Interviewer: A tryptophan sits in a loop of our target, a cysteine methyltransferase from Actinomycetes, just beyond a pair of helical alanines. That is the site for this nanobody.

The target sequence is: MPGATEPMDETEIDEYADAVLSAVEAVPVGRVSSYGAIAAQVGRALGRGGPRQVARVMRAYGAAVPWYRIARADGTLAPEVASRQAELLATEGVPVRNGRVPRSFRL

The starting binder is: QWQLVESGGGLVQAGGSLRLSCTASGFTVSSYNMGWYRQTAGNEREWVAFIFSDGKTYYADSVKGRFTISRDNAKNTVYLQMNSLKPEDTAVYYCATYDYFRGGPDSWGQGTPVTVSS

Predicted starting complex, target first:
Amino acid sequence: MPGATEPMDETEIDEYADAVLSAVEAVPVGRVSSYGAIAAQVGRALGRGGPRQVARVMRAYGAAVPWYRIARADGTLAPEVASRQAELLATEGVPVRNGRVPRSFRL
Amino acid sequence: QWQLVESGGGLVQAGGSLRLSCTASGFTVSSYNMGWYRQTAGNEREWVAFIFSDGKTYYADSVKGRFTISRDNAKNTVYLQMNSLKPEDTAVYYCATYDYFRGGPDSWGQGTPVTVSS
């Protein structure tokens, strides 16, 4: 091979991150899942991970998926994204009432 | 102020190639998640490819194996190499930054149109 590979050689995201993002992408428009539900789904498929690892994947790579469809188990929104998340949910007809997604929109 | 300028779009026959460029000013591309999106008339913008700040990449299924995202940090530029183009790739292509803590794309370019003729 001629010299070093030029700096264009980027590696794709790993299997766990891909599984998390795929699970988030599958959450339907107008519905909300939770970090724990995503973690359980991926954990059944890959045998590892938890809600904390899901949150880390979302922080690093969530741009590719409808991250705003993921709330805490009690329907509350993570404080660091709550305002923007509520705006995006509103575009899909999902209200946030008293800081919480109503049960009727939660999976 | 942050700006993104897309270029490289045009008319190309199916099976052809184009390389899109997104040059940033006001910030360093390697410090942010950068993405390419595309939009057809009457539809929402859809993501196509990302290069994350850590250098990892991620592609939409419809473009895997045909499109490659990359960056040149010295030129503060992100590229989308589009090979084996199909008529369904016809769209306006947009570059954007994304920050999870701000909750979505922060900055968009004006877009660069791509037309793939059969």
């Amino acid at each position: 091979m001629p010299g070093a590979t030029e700096p264009m050689d980027e590696t794709e995201i790993d299997e766990y991150a891909d599984a998390v993002l795929s699970a988030v992408e599958a959450v339907p428009v107008g519905r909300v899942s939770s970090y724990g539900a995503i973690a359980a789904q991926v954990g059944r498929a890959l045998g590892r991970g938890g809600p904390r690892q899901v949150a880390r994947v979302m922080r690093a790579y969530g741009a590719a998926v409808p991250w705003y469809r993921i709330a805490r188990a009690d329907g509350t929104l993570a404080p660091e994204v709550a305002s923007r998340q509520a705006e995006l949910l509103a575009t899909e007809g999902v209200p946030v009432r008293n800081g919480r997604v109503p049960r009727s929109f939660r999976l | 102020q942050w700006q993104l300028v897309e270029s490289g779009g045009g008319l190309v026959q199916a099976g052809g190639s184009l390389r899109l460029s997104c040059t940033a000013s006001g910030f360093t591309v390697s410090s942010y998640n950068m993405g390419w999106y595309r939009q057809t008339a009457g539809n929402e913008r859809e993501w196509v490819a990302f290069i994350f700040s850590d250098g990892k990449t991620y592609y939409a299924d419809s473009v895997k194996g045909r499109f490659t995202i990359s960056r040149d940090n010295a030129k503060n530029t992100v590229y989308l190499q589009m090979n084996s183009l199909k008529p369904e790739d016809t769209a306006v292509y947009y570059c954007a930054t994304y920050d999870y803590f701000r909750g979505g794309p922060d900055s968009w370019g004006q877009g660069t149109p791509v037309t793939v003729s059969s």

How should I read the comparisons?

Designer: The structures and binding outcomes are all computed, with no experiment behind them. Numbering runs sequentially along each chain, without an antibody scheme. Each candidate is built on the current lead, the best design so far. At the start, the binder's CDR2 loop meets target residues E10 to I13 and the helix carrying Y61, A63 and A64, while CDR3 reaches the target's W67 and R84.

Interviewer: Which direction does binding move with T to H at position 57 and R to E at position 102?

Designer: Sharply downward, in the prediction. Binder T57 rests against target E10 and pairs its backbone with T11 and I13, while binder R102 only grazes target R84. The candidate has no reliable pose, and the two effects can't be separated.

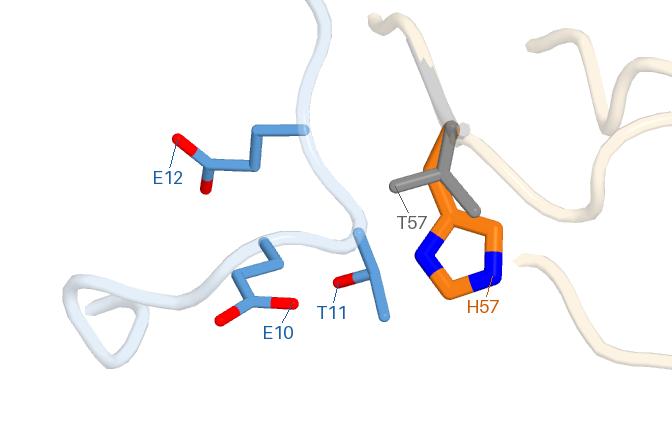
T to H at position 57 near target E10, T11 and E12, with the old side chain gray, the new one orange and target residues blue. Only one of the repeated predictions is pictured each time, with dashes for its possible hydrogen bonds; a bond that most other predictions lack is treated as absent in the text.

Interviewer: With F to G at position 52 and K to S at position 56, does it bind less well than the current lead?

Designer: Yes, it is predicted to bind far less well. Both original CDR2 residues lie against target I13 and Y61. Shortening them together probably strips away nonpolar contact, and no convincing complex emerges.

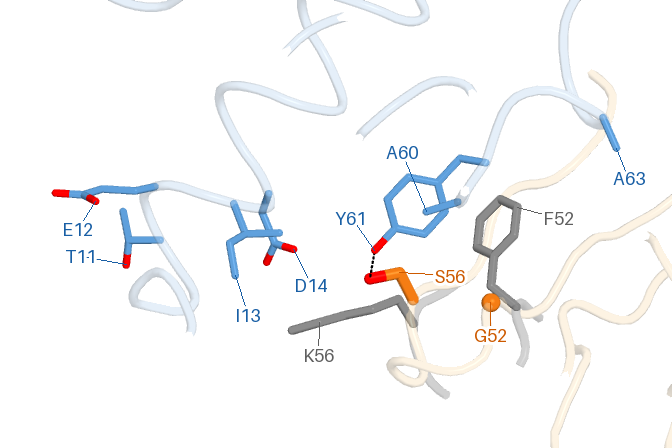
F to G at position 52 and K to S at position 56, near target I13 and Y61.

Interviewer: Is Y to D at position 59 better, worse or a tie?

Designer: A predicted tie, so the current lead stays. The binder's tyrosine leans on target E12, and aspartate puts a like charge beside that glutamate. Repulsion might be expected, so the contacts don't explain the tie.

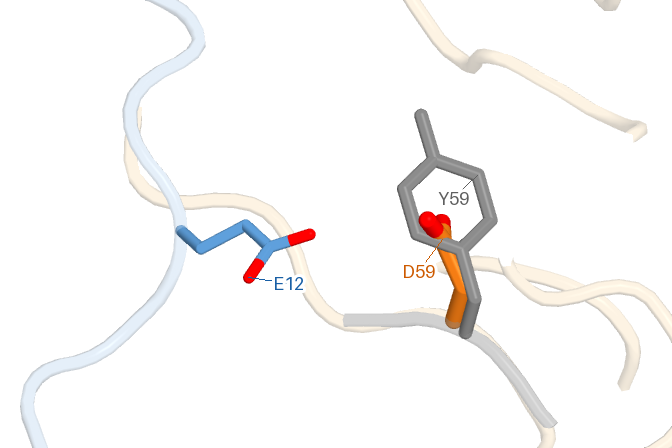
Y to D at position 59, beside target E12.

Interviewer: How would binding shift with K to Q at position 56 and Y to K at position 59?

Designer: It is expected to weaken greatly. Binder K56 contacts target I13 and Y61, and binder Y59 contacts target E12. A lysine near that glutamate sounds attractive, but there is no dependable pose to show a salt bridge, and either change could be responsible.

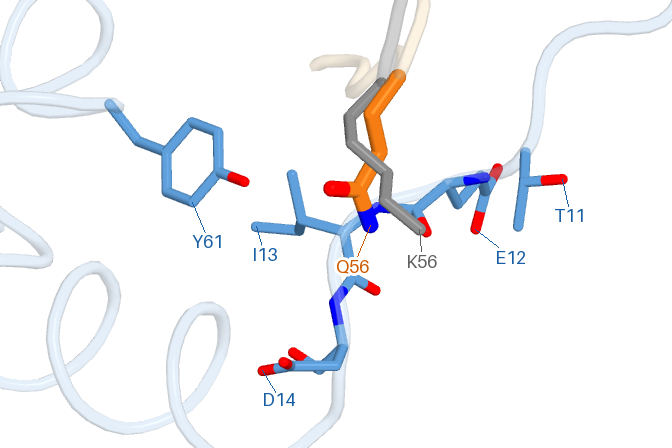
K to Q at position 56, laid onto the earlier pose near target I13 and Y61.

Interviewer: Does G to E at position 103 make a stronger or weaker binder?

Designer: Much weaker, as modelled. This CDR3 glycine hydrogen bonds through its backbone to target R84. Glutamate could in principle pair with arginine, yet the candidate can't be placed with confidence. Perhaps the loop needs glycine's flexibility or small size.

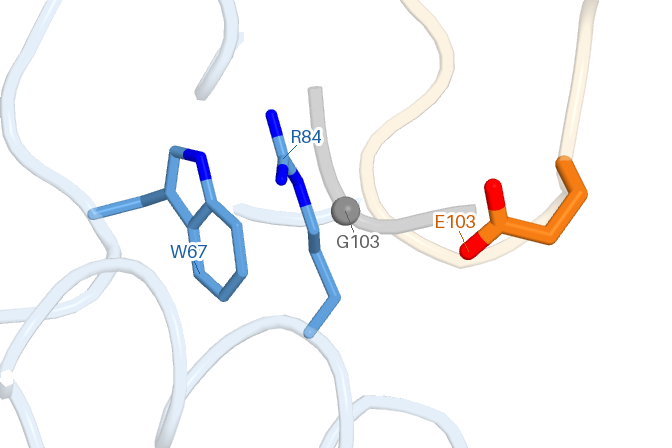
G to E at position 103, laid onto the earlier pose near target W67 and R84.

Interviewer: In which direction does F to W at position 52 push binding?

Designer: Steeply downward, by the computation. The binder's phenylalanine fits against target I13 and Y61. Tryptophan is also aromatic but gives no trustworthy pose, which suggests that its larger ring doesn't suit the space.

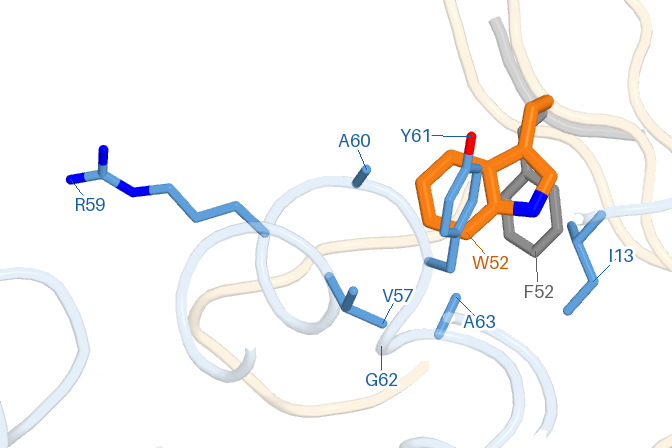
F to W at position 52, laid onto the earlier pose near target I13, A60 and Y61.

Interviewer: Which way does binding move with F to M at position 50 and G to Y at position 103?

Designer: Predicted binding falls a long way. Binder F50 covers target A63 and A64, and binder G103 offers its backbone to target R84. One change trades a flat ring for a flexible chain and the other adds bulk. The pose is uncertain, and neither can be singled out.

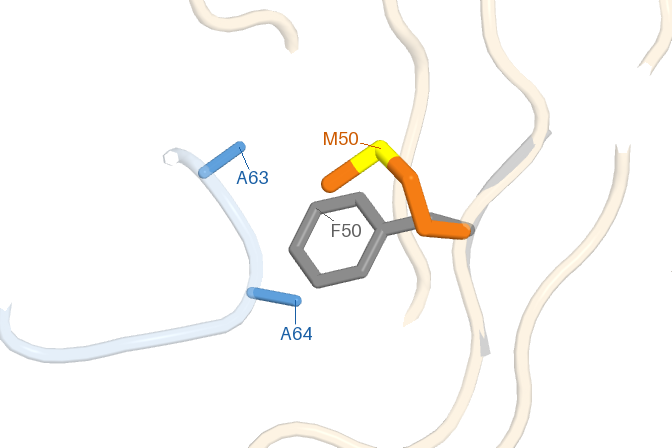
F to M at position 50, laid onto the earlier pose near target A63 and A64.

Interviewer: Does the candidate with F to R at position 101 bind less well?

Designer: Yes, far less well in the prediction. Binder F101, in CDR3, lies against target R59 and E80. Arginine yields no settled pose, possibly because it brings positive charge toward the target's R59 and R84.

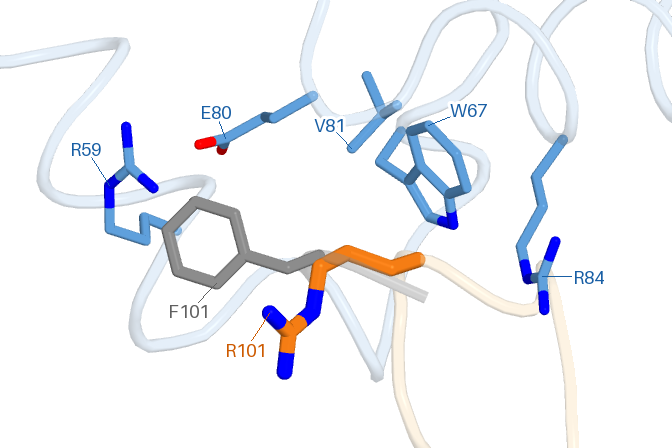
F to R at position 101, near target R59, W67, E80 and R84.

Interviewer: How would you tag T to D at position 57 with Y to V at position 98: better, worse or tie?

Designer: Worse, by a wide computed margin. Binder Y98 touches target A63 and W67 and hydrogen bonds to the latter, which a valine side chain cannot do. Aspartate puts negative charge where binder T57 meets target E10. Either could matter, and there is no reliable pose to consult.

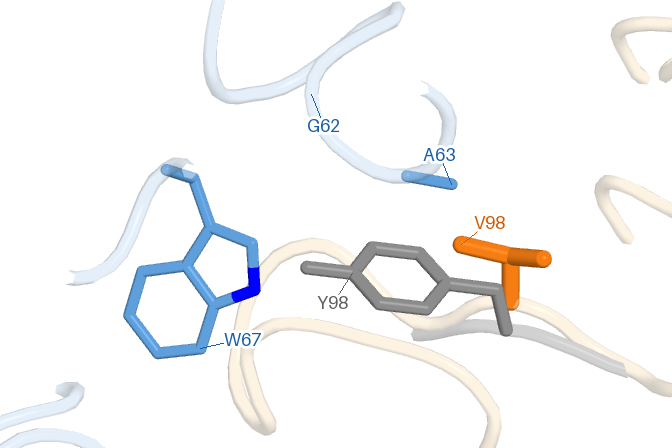
Y to V at position 98, laid onto the earlier pose near target A63 and W67.

Interviewer: How would binding shift if the binder took on F to S at position 52?

Designer: It is predicted to weaken severely. Serine is small and polar, so it probably cannot replace a ring against target I13 and Y61. No credible arrangement forms.

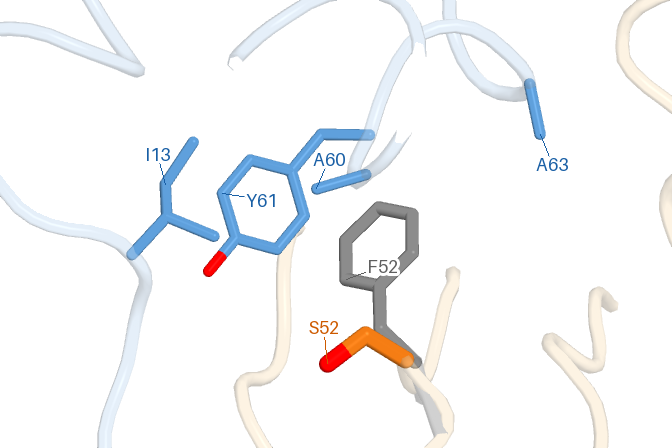
F to S at position 52, laid onto the earlier pose near target I13 and Y61.

Interviewer: Is the candidate with F to N at position 52 stronger or weaker than the current lead?

Designer: Far weaker, as computed. Asparagine is larger than serine, but the pose is again uncertain. An amide presumably makes a poor partner for the nonpolar surfaces of target I13 and Y61.

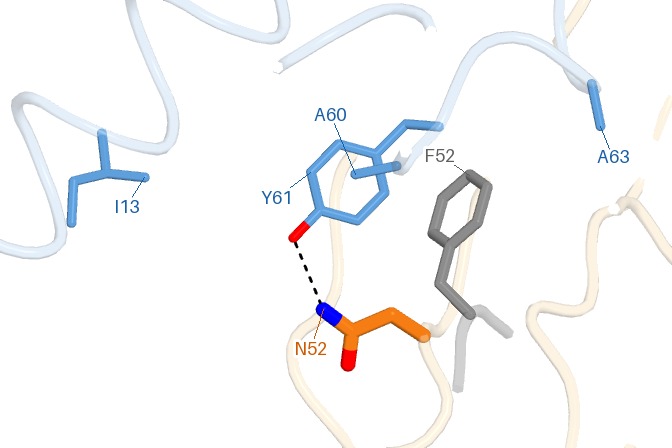
F to N at position 52, near target I13 and Y61.

Interviewer: Where do Y to N at position 59 and Y to V at position 98 together push binding?

Designer: Upward in the prediction, and both carry forward into the current lead. Binder N59 only brushes target E12, while binder V98 keeps target A63 and gives up W67. Elsewhere, binder F52 gains contact with target A64, and the binder's framework K64 forms a salt bridge with target D18. Binder W47 loses its hydrogen bond to the target's A64 backbone, and binder Y100 leaves target R59.

Smaller side chains may let the interface settle differently, but neither change earns the credit alone. Since this valine also appears in the poorly ranked candidate with aspartate at position 57, its company evidently matters.

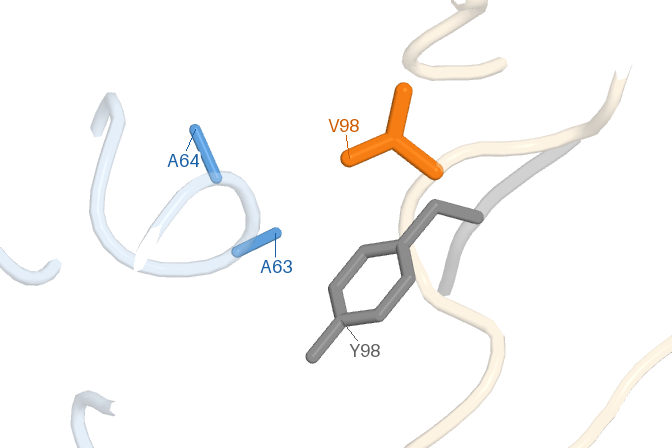
Y to V at position 98 near target A63 and A64, with the old binder laid onto the new pose.

Interviewer: Which direction does binding move with G to Y at position 55 and F to I at position 101?

Designer: Far downward, as modelled. In the current lead, binder G55 just skims target E10 and T11, and binder F101 has only glancing contact with target W67 and R84. Such light contacts don't explain why the pose becomes unreliable, though replacing glycine could strain CDR2.

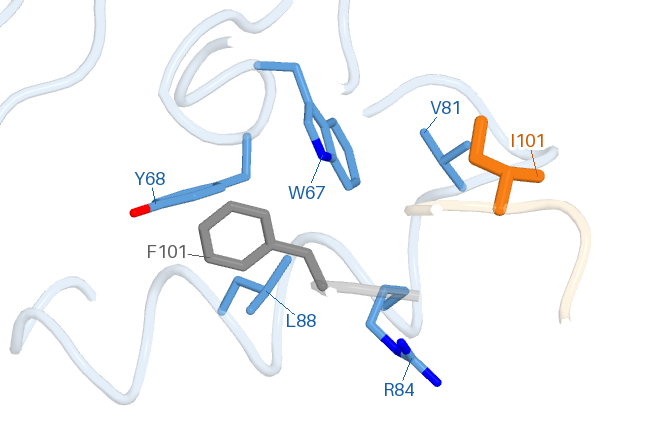
F to I at position 101, laid onto the earlier pose near target W67 and R84.

Interviewer: Does F to G at position 52, on its own, leave it binding less well?

Designer: Yes, predicted binding is much poorer. Binder F52 now spans target I13, Y61 and A64, and glycine gives no dependable complex. With tryptophan, serine and asparagine also faring badly, the site seems to want both phenylalanine's size and its nonpolar character.

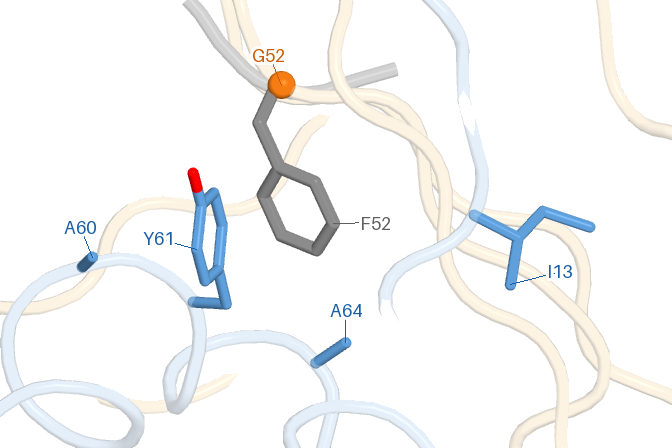
F to G at position 52, near target I13, Y61 and A64.

Interviewer: Better, worse or tie for Y to R at position 58?

Designer: Better, by the prediction, and it becomes the current lead. The CDR2 tyrosine lies against target I13, L21 and A64. Arginine keeps I13 and L21, and adds salt bridges to target D18 and E25 and a hydrogen bond to S22. That likely suits this helix face, with the hydrocarbon stem covering nonpolar residues while the charged tip reaches the acids.

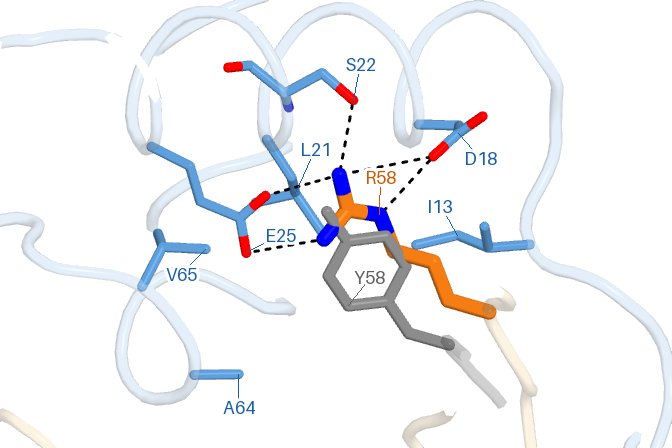
Y to R at position 58, near target I13, D18, L21, S22 and E25.

Interviewer: How would binding shift with F to N at position 101?

Designer: It is expected to strengthen, and the change joins the current lead. By now binder F101 rests on target W67 and R84, with a backbone hydrogen bond to R84. Asparagine keeps that bond and exchanges the packing for a hydrogen bond to W67. A compact, neutral polar group seems to suit this spot, though the earlier arginine comes from a differently seated loop and isn't a direct comparison.

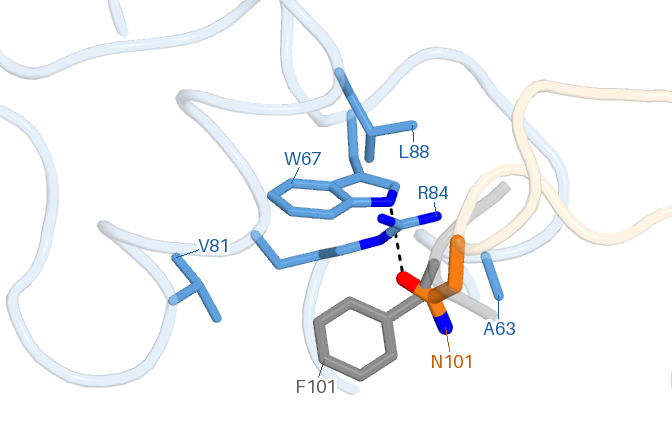
F to N at position 101, near target W67 and R84.

Interviewer: Does Y to I at position 100 give a stronger or weaker binder?

Designer: Weaker, as computed, so the tyrosine stays. Binder Y100 pairs its backbone with target A63 and lies along A63, A64, V65, P66 and Y68. Isoleucine instead touches target G62, A63 and W67, with a backbone hydrogen bond to W67.

The effects spread. Binder V98 moves from target A64 to A63 and binder K56 gains target Y61, but binder F52 loses target L21 and binder N101 loses its bond to target W67. The broad ring probably helps seat the whole loop.

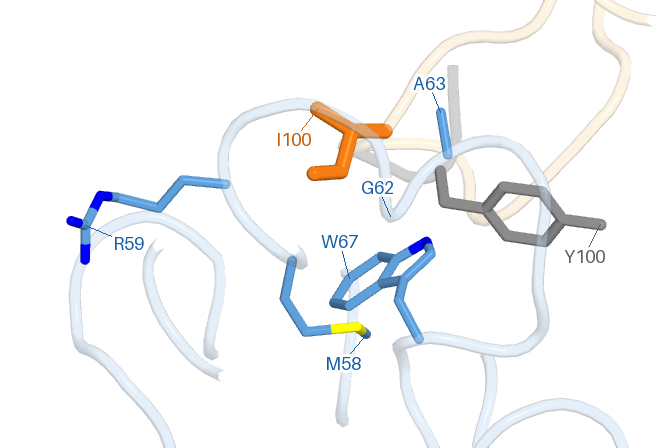
Y to I at position 100 near target G62, A63 and W67, with the old binder laid onto the new pose.

Interviewer: In which direction does T to N at position 57 push binding?

Designer: Nowhere much. Predicted binding stays put, and the current lead keeps threonine. Both residues pair their backbone with target T11 and I13. Asparagine trades packing on target E10 for E12 and adds hydrogen bonds to the E10 and T11 backbone, while binder R58 gains one to the target's D18 backbone. The new bonds may simply replace bonds to water.

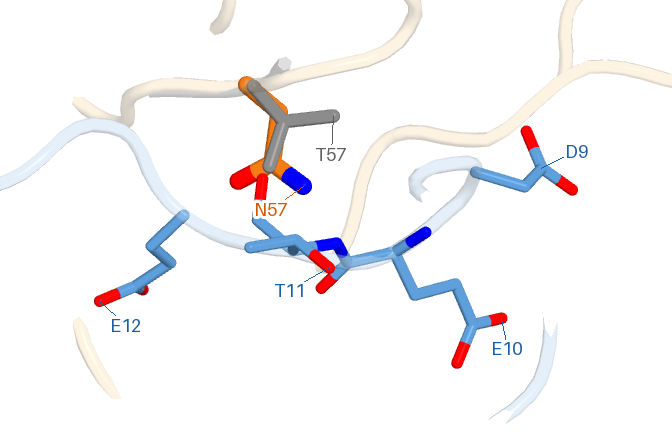
T to N at position 57, near target E10, T11 and E12.

Interviewer: Which way does binding move with G to T at position 55?

Designer: Sharply downward, in the prediction. Binder G55 lightly touches target M8, E10 and T11, whereas threonine makes no consistent contact and the binder adopts a different pose. Glycine may permit a backbone shape that CDR2 needs, which would also fit the candidate with tyrosine here.

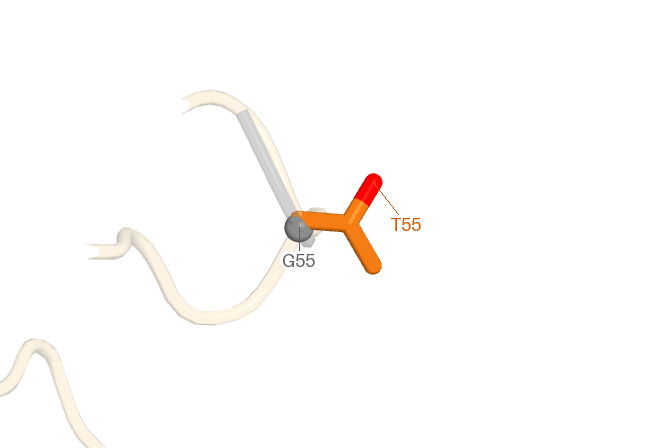
G to T at position 55, with the old binder laid onto the new pose and no target residue close enough to draw.

Interviewer: Which design ranks highest overall?

Designer: The one combining Y to R at position 58, Y to N at position 59, Y to V at position 98 and F to N at position 101. It is predicted to bind far better than the start, with a confidently modelled interface.

Its sequence is: QWQLVESGGGLVQAGGSLRLSCTASGFTVSSYNMGWYRQTAGNEREWVAFIFSDGKTRNADSVKGRFTISRDNAKNTVYLQMNSLKPEDTAVYYCATVDYNRGGPDSWGQGTPVTVSS

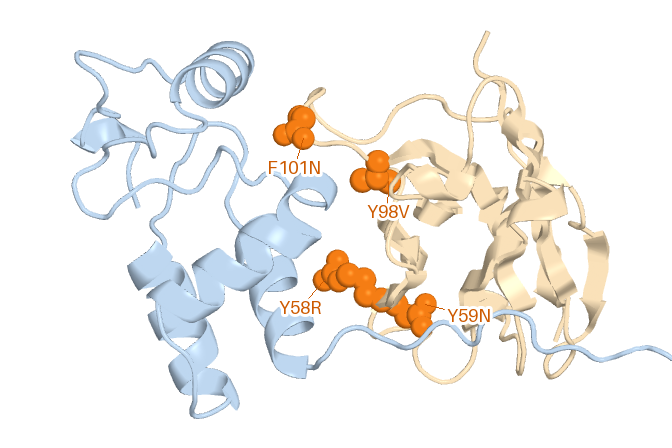
The final complex, with the target pale blue, the binder pale orange and side chains that differ from the start as orange spheres.

Interviewer: What does this target want from a binder?

Designer: In CDR2, the predictions favor phenylalanine at position 52 against target I13, L21, Y61 and A64, and arginine at 58 reaching target D18, S22 and E25. Position 57 supplies backbone pairing and accepts threonine or asparagine, while 59 doesn't seem to need a ring. In support, binder F50 covers target A64, binder D54 bonds to target Y61, and binder K64 pairs with target D18.

In CDR3, they favor tyrosine at 100 along the target stretch from A63 to Y68, and asparagine at 101 for target W67 and R84. Valine at 98 is favored in combination with asparagine at 59.

They argue against resizing the ring at binder position 52 or making it polar, against isoleucine at 100 and, in the starting design, against arginine at 101. They also favor keeping the binder's glycines at 55 and 103, where loop shape may matter more than direct contact.